Mutations in a nanobody modelled against a SnoaL-like domain-containing protein

The target was a SnoaL-like domain-containing protein, possibly a single domain of it. Its site combined a helix near the N-terminus with neighbouring loops and offered hydrophobic side chains, charged groups and exposed backbone. All structures and effects on binding were computed, and none was measured.

Target sequence: MNSPLPPPHVPYVRALEAYIDAKDNTRPQRMADAFASDAELTISLATSTITFPARTGGIDAITKTLVTDFGATYTRCRTYYVCDSLRARDGAIDPLPWLVLMREPAAGALRVGHGVYRWTFDDTGSVSRFHIHIARMDVVPDADGTLLEALQEGLSYPWLAPAELQARFVEHVRSLPELAFAEAFSRPADAPV

Starting nanobody sequence: QVQLVESGGGLVQAGGSLRLSCAVSGRSLSIPRYGWFRQAPGKEREFVAGIIANINVPYVADSAKGRFTISRDNAKNSVYLQMDSLKPEDTALYYCAASRFGGGFLSFKPENVDYWGQGTQVTVSS

A model of the two together, with the target as the first chain:
């Protein structure tokens, strides 16, 4: 069965993938493939284990916050868009649940976080407004990165279906008791009200 | 382990059509990205079309826009490339490709492809 596919999402998907490449691989030059020069970033936090400025204006400051400073603190980052379809309406993708798996080398730690994005695009398909809600971020000992590797193993990147996330995290938790906390991340985060 | 087997290549006159098929087998919960690349003699392998499988978003290279359509049949676990209005410049060996760990621009470069098919020849005569 062949499904016809709407062309209007392609510029949005390119922007979203460029962002993941920029942030996860510390490639600040890729941010221009995703963001308008005058884009606005806002961040809301429901956790105290990570901090960001609440508001950041312009692509240079956003790049410093989300890519350059981020990449100086965290390594081996994989950020996943947790969805099985991409819905865009009126130039926006809202909500888009996310999951991050990464290492904090200075602490010898694994970080697992999730939350919800809100994306707004301009006429060229560049991001004009970006909201990050961080619902939860857990920090656990992982001196050699073995737990991080286990959680990342086999996950489709960067697009991760909710059913796949649930199935793979249950398998990982069953295999490694140290990952029992990660079951809480096996479902997408809810959008804040 | 994922295996990709292409079929449907052949000789066709300019202006004609062909449909390439890629049968996908192996034990993965999902492969997020499939695509088609092509390579003409003496040229580098180039992207033709891709599909982000789990969100069902296709896209094509500028040279194929309006002429080529990529689609997926979940029931048959197959990926298709419908090629219409063929030109002699489309003559190439066409490869099915899959990537589990690609993102953005990277997943559409040959060096970021995890699995390749053997290729199927398309020859477009004048």

Residues were numbered sequentially along each chain, without an antibody numbering scheme. All mutations were in the 126-residue nanobody, and each mutant was built from and compared with the working design, the best obtained so far.

Asn54Ala + Phe101Tyr made the starting nanobody more likely to bind, by the model. In CDR2, alanine gave up the hydrogen bond from Asn54 to the backbone of target Trp159 but still packed against that residue. In CDR3, tyrosine kept the phenylalanine's contacts with target Arg78 and Tyr157, and the adjacent Gly102 gained a backbone hydrogen bond with Tyr157. Although their contributions could not be separated, both mutations entered the working design.

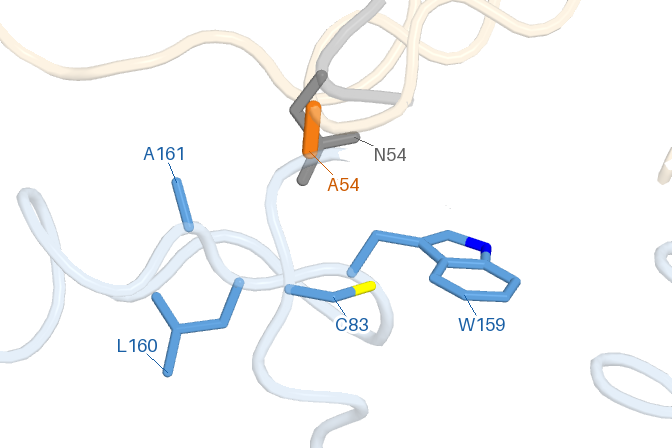
Asn54Ala is shown near target Trp159 and Leu160, with the old side chain in gray, the new one in orange and target residues in blue. Here and below, any dashes link polar atoms that lie close in one sampled model; the description keeps to bonds found in a majority of the models.

Ile52Phe + Ala54Ile + Tyr59Lys + Tyr101Trp was far less likely to bind, by the model, and was discarded. No reliable pose emerged. Nanobody Ile52 and Ala54 had both rested on target Trp159, so enlarging them together may have crowded it, though the other two mutations could also have contributed.

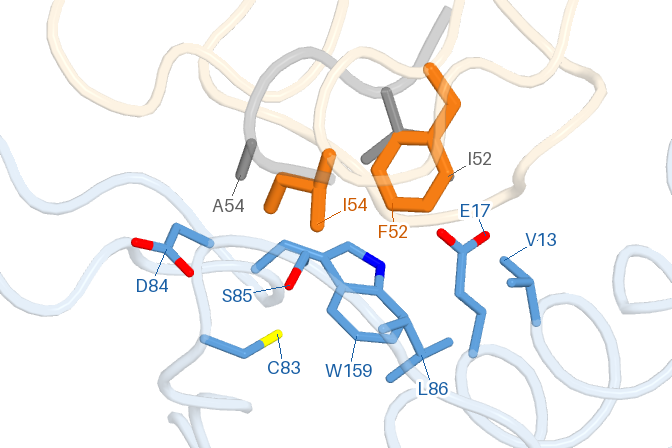
Ala54Ile and Ile52Phe are shown with target Ser85, Leu86 and Trp159.

Arg100Gly + Gly104Ser lowered the predicted likelihood of binding and was not kept. Of these CDR3 residues, Arg100 had only grazed target Ser156 and Gly104 had made no stable contact, nor did either replacement. The pose nevertheless shifted. Nanobody Ile55 and Tyr101 gained contacts with target Cys83 and Leu155, respectively, while Pro32 left target Ser156, Val57 left Val13 and Gly102 lost its bond to Tyr157. This suggested an indirect effect through loop shape.

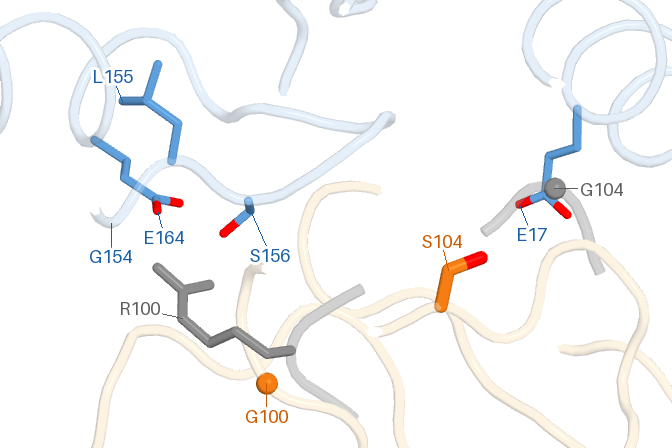
Arg100Gly and Gly104Ser are shown with target Glu17, Ser156 and Glu164.

With Arg100Pro + Phe105Met, the model again judged binding less likely, and the working design stood. Methionine packed against target Asp21 and Tyr157, whereas phenylalanine had only brushed Glu17 and Asp21. Proline made no lasting contact, and nanobody Gly102 again lost its backbone bond. Arg100 may therefore have helped to position CDR3, although it was never changed alone.

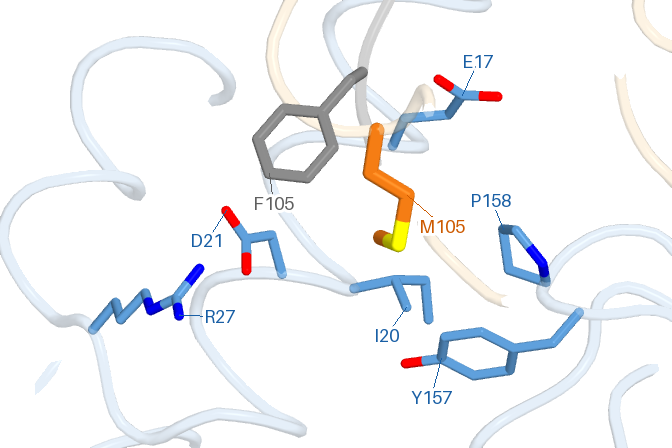
Phe105Met is shown with target Glu17, Asp21 and Tyr157.

Ile52Tyr + Ile55Leu left the nanobody much less likely to bind in the model and was dropped. The complex could not be placed with confidence. Both CDR2 isoleucines had packed on target Trp159, with Ile55 also reaching Ser85 and Leu86. The replacements were a bulkier ring and a differently branched chain, suggesting that shape mattered here as well as hydrophobicity.

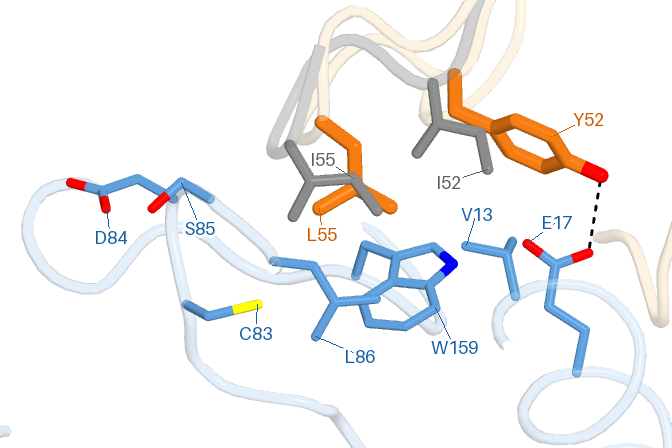
Ile55Leu and Ile52Tyr are shown with target Ser85, Leu86 and Trp159.

Tyr59Phe + Tyr101Leu was less likely to bind, by the model, and was set aside. Phenylalanine added a contact with target Val10 that Tyr59 had lacked. Leucine, however, only skimmed target Tyr157, whereas Tyr101 had packed on both Tyr157 and Arg78. A flat ring probably covered these side chains better than a shorter aliphatic group.

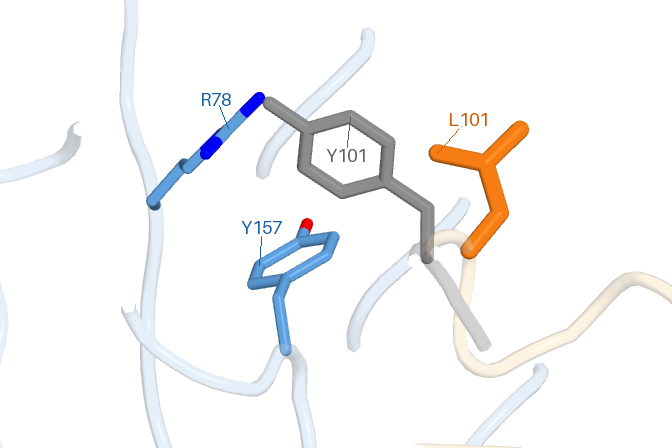
Tyr101Leu is shown with target Arg78 and Tyr157.

For Ser30Gln + Pro32Arg + Ile55Tyr + Arg100Tyr, predicted binding became far less likely, and none of the four was retained. In CDR1, Ser30 had hydrogen-bonded to target Glu164 and Pro32 had packed on Ser156, while Ile55 had lain against Trp159 and its neighbours. With all three loops altered and no dependable pose, the cause could not be assigned.

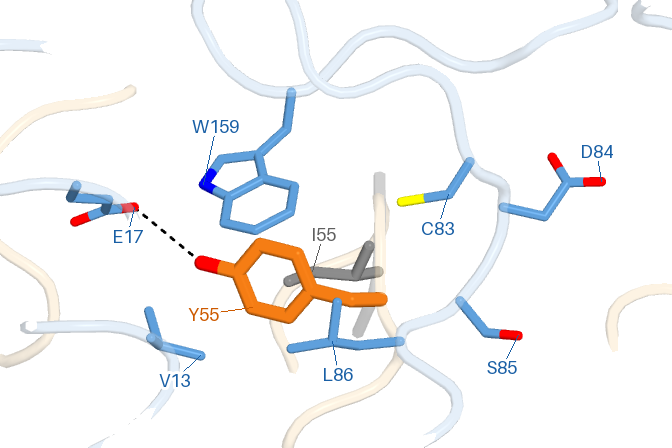
Ile55Tyr is shown with target Ser85, Leu86 and Trp159.

Ser30Arg + Val57Ile sharply reduced the modelled likelihood of binding and was also dropped. Isoleucine kept the valine's contact with target Val13 and added His9. Arginine lost the serine's hydrogen bond to target Glu164 and, despite its complementary charge, formed no salt bridge there, only grazing Ser156. A long side chain may have fitted poorly at position 30.

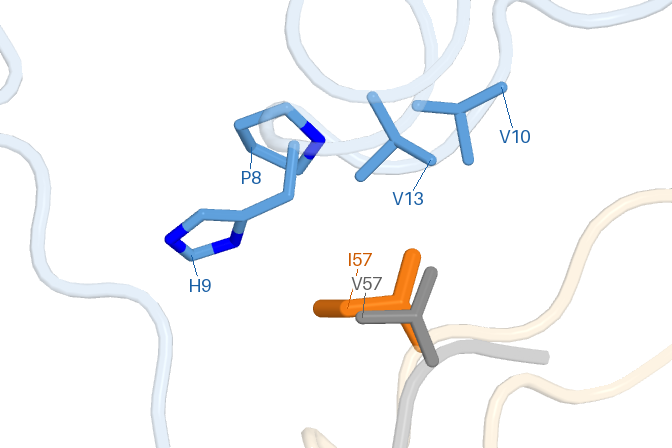
Val57Ile is shown with target His9 and Val13.

Leu29Ser + Pro32Asn was more likely to bind, by the model, and became the working design. Proline had packed on target Ser156, whereas asparagine, with its polar amide, packed on Tyr157 and hydrogen-bonded to its backbone. Position 29 exchanged a faint contact with target Arg168 for faint ones with Gly154, Ser156 and Glu164. Nanobody Ser30 settled against target Gly154 and lost its bond to Glu164, which thus appeared dispensable, and Ile55 reached target Cys83. A closer fit of CDR1 along the target loop may have explained the gain.

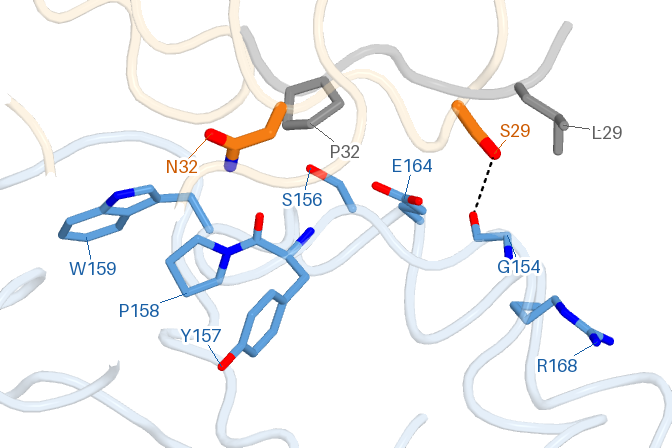
Pro32Asn and Leu29Ser are shown with target Gly154, Ser156, Tyr157 and Glu164.

The model rated Ile52Phe + Leu106Ile far less likely to bind, leaving the working design unchanged. It found no convincing pose. Nanobody Ile52 had packed on target Trp159, and Leu106 on Arg14. This third setback with a ring at position 52 pointed to limited room there, although an effect of Leu106Ile could not be excluded.

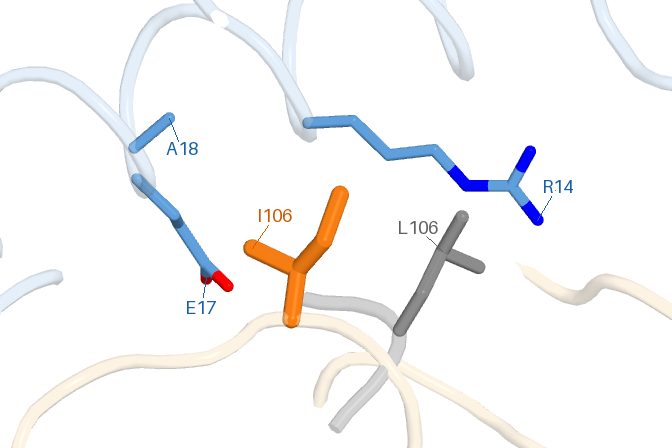
Leu106Ile is shown with target Arg14, Glu17 and Ala18.

Ser30Gly + Asn32Tyr + Ser99Ala + Lys109Arg raised the predicted likelihood of binding, and all four were carried forward. In a shifted pose, Gly30 used its backbone to hydrogen-bond with target Ser156 and the backbone of Gly154, where serine had merely packed. Tyr32 replaced the asparagine's bond to target Tyr157 with one to Glu17 and packed on Glu17, Pro158 and Trp159. Nanobody Ala54 also reached target Leu160, and Tyr101 reached Pro158. The salt bridge from nanobody Arg33 to Glu17 was lost, as were the Gly102 backbone bond and the Phe105 contact with Glu17. Positions 99 and 109 made no stable contact before or after, so the CDR1 pair was the likelier source of the gain.

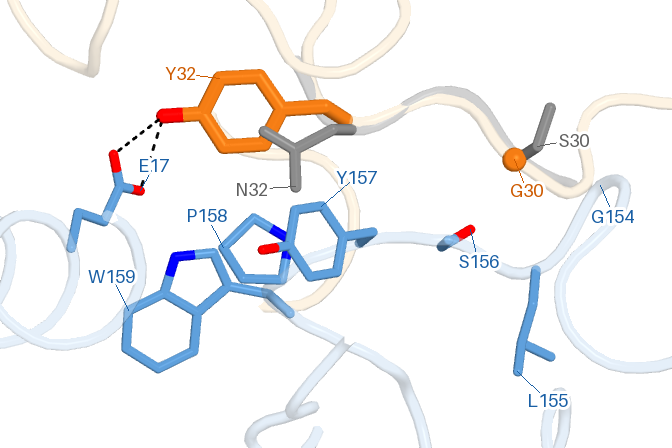
Asn32Tyr and Ser30Gly are shown with target Glu17, Gly154, Ser156, Pro158 and Trp159.

Ser29Leu + Tyr32Asn + Ala54Asn + Ser107Glu was much less likely to bind, by the model, and was not adopted. Leucine could only pack on target Gly154, whose backbone Ser29 had by then been hydrogen-bonding. Asn32 kept mere traces of the tyrosine's contacts, position 107 stayed clear of the target, and Gly30 lost its bonds as the pose moved. Asn54 regained its bond to the Trp159 backbone, and nanobody Arg33 and Tyr101 both bonded to target Glu17, but these gains apparently did not offset the loosening of CDR1.

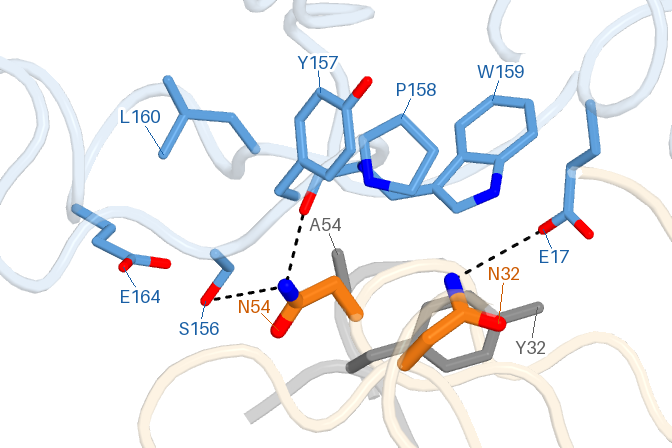
Ala54Asn and Tyr32Asn are shown with target Glu17, Pro158 and Trp159.

Ile52Lys + Ile55Val + Gly104Tyr + Leu106Phe made modelled binding far less likely and was discarded. No trustworthy pose was obtained. The mutations put a charge and a shorter side chain where the isoleucines had covered target Trp159, and added rings where CDR3 had lightly touched target Glu17 and Arg14. Any of these could have been responsible.

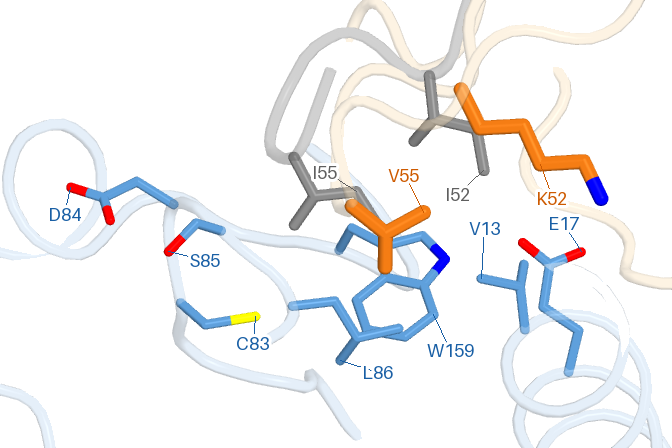
Ile55Val and Ile52Lys are shown near target Cys83, Ser85 and Trp159, with the mutant laid onto the working design's pose.

After Gly30Leu + Gly104Leu, the predicted likelihood of binding fell steeply, and both glycines were retained. Leu30 packed on target Gly154 without the glycine's backbone bonds, while Leu104 met target Arg27 instead of brushing Glu17. The pose shifted, separating nanobody Tyr32 from target Trp159, Ala54 from Leu160 and Phe105 from Val10. Bulk at position 30 plausibly held the two backbones apart.

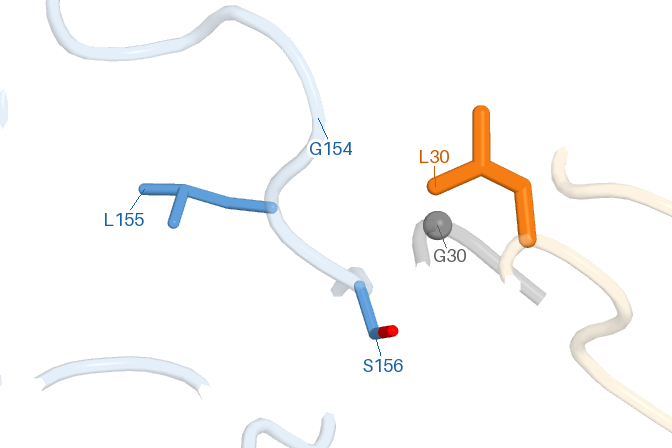
Gly30Leu is shown with target Gly154, Leu155 and Ser156.

Ile31Thr + Pro58Ile was far less likely to bind, by the model, and was not kept. Ile31 had only grazed target Ser156, and threonine lightly touched Arg78, Leu155 and Tyr157. Position 58 lost a marginal contact with target Val10. The pose moved, restoring the Arg33 salt bridge but breaking the hydrogen bonds of nanobody Gly30 and Tyr32. The original residues may have supported the loops, since their direct contacts did not explain so large an effect.

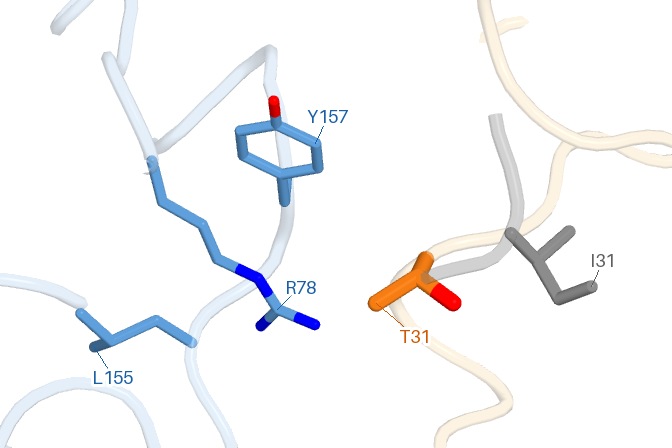
Ile31Thr is shown with target Arg78, Leu155 and Tyr157, with the old nanobody laid onto the new pose.

The best design overall carried Leu29Ser + Ser30Gly + Pro32Tyr + Asn54Ala + Ser99Ala + Phe101Tyr + Lys109Arg. By the model, it was far more likely to bind than the starting nanobody, and its interface was predicted with confidence.

Final nanobody sequence: QVQLVESGGGLVQAGGSLRLSCAVSGRSSGIYRYGWFRQAPGKEREFVAGIIAAINVPYVADSAKGRFTISRDNAKNSVYLQMDSLKPEDTALYYCAAARYGGGFLSFRPENVDYWGQGTQVTVSS

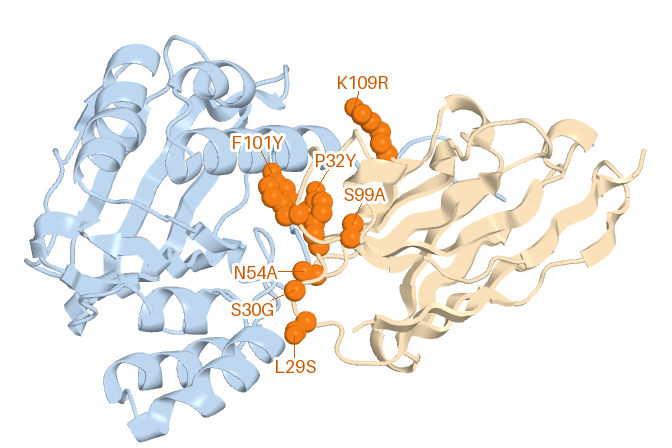
The final complex is shown with the target in pale blue, the nanobody in pale orange and the side chains that differ from the start as orange spheres.

The predictions favored a binder that followed the target loop from Gly154 to Leu160. In CDR1, this meant a small polar residue at 29 and glycine at 30 to bond with the Gly154 backbone, and tyrosine at 32 to bond with target Glu17 while covering Pro158 and Trp159. In CDR2, Ile52, Ala54 and Ile55 provided compact hydrophobic packing around target Trp159. An aromatic residue at 101 lay against target Tyr157 and Pro158, Val57 and Phe105 covered the target helix at Val13, and framework Thr69 hydrogen-bonded to target Asn2.

The predictions disfavored bulk at position 30, rings or charge at 52, and replacement of Ile55, Ile31, Pro58 or Arg100, although each was tested only alongside other mutations. They also gave no reason to restore the Arg33 salt bridge at the expense of the CDR1 hydrogen bonds.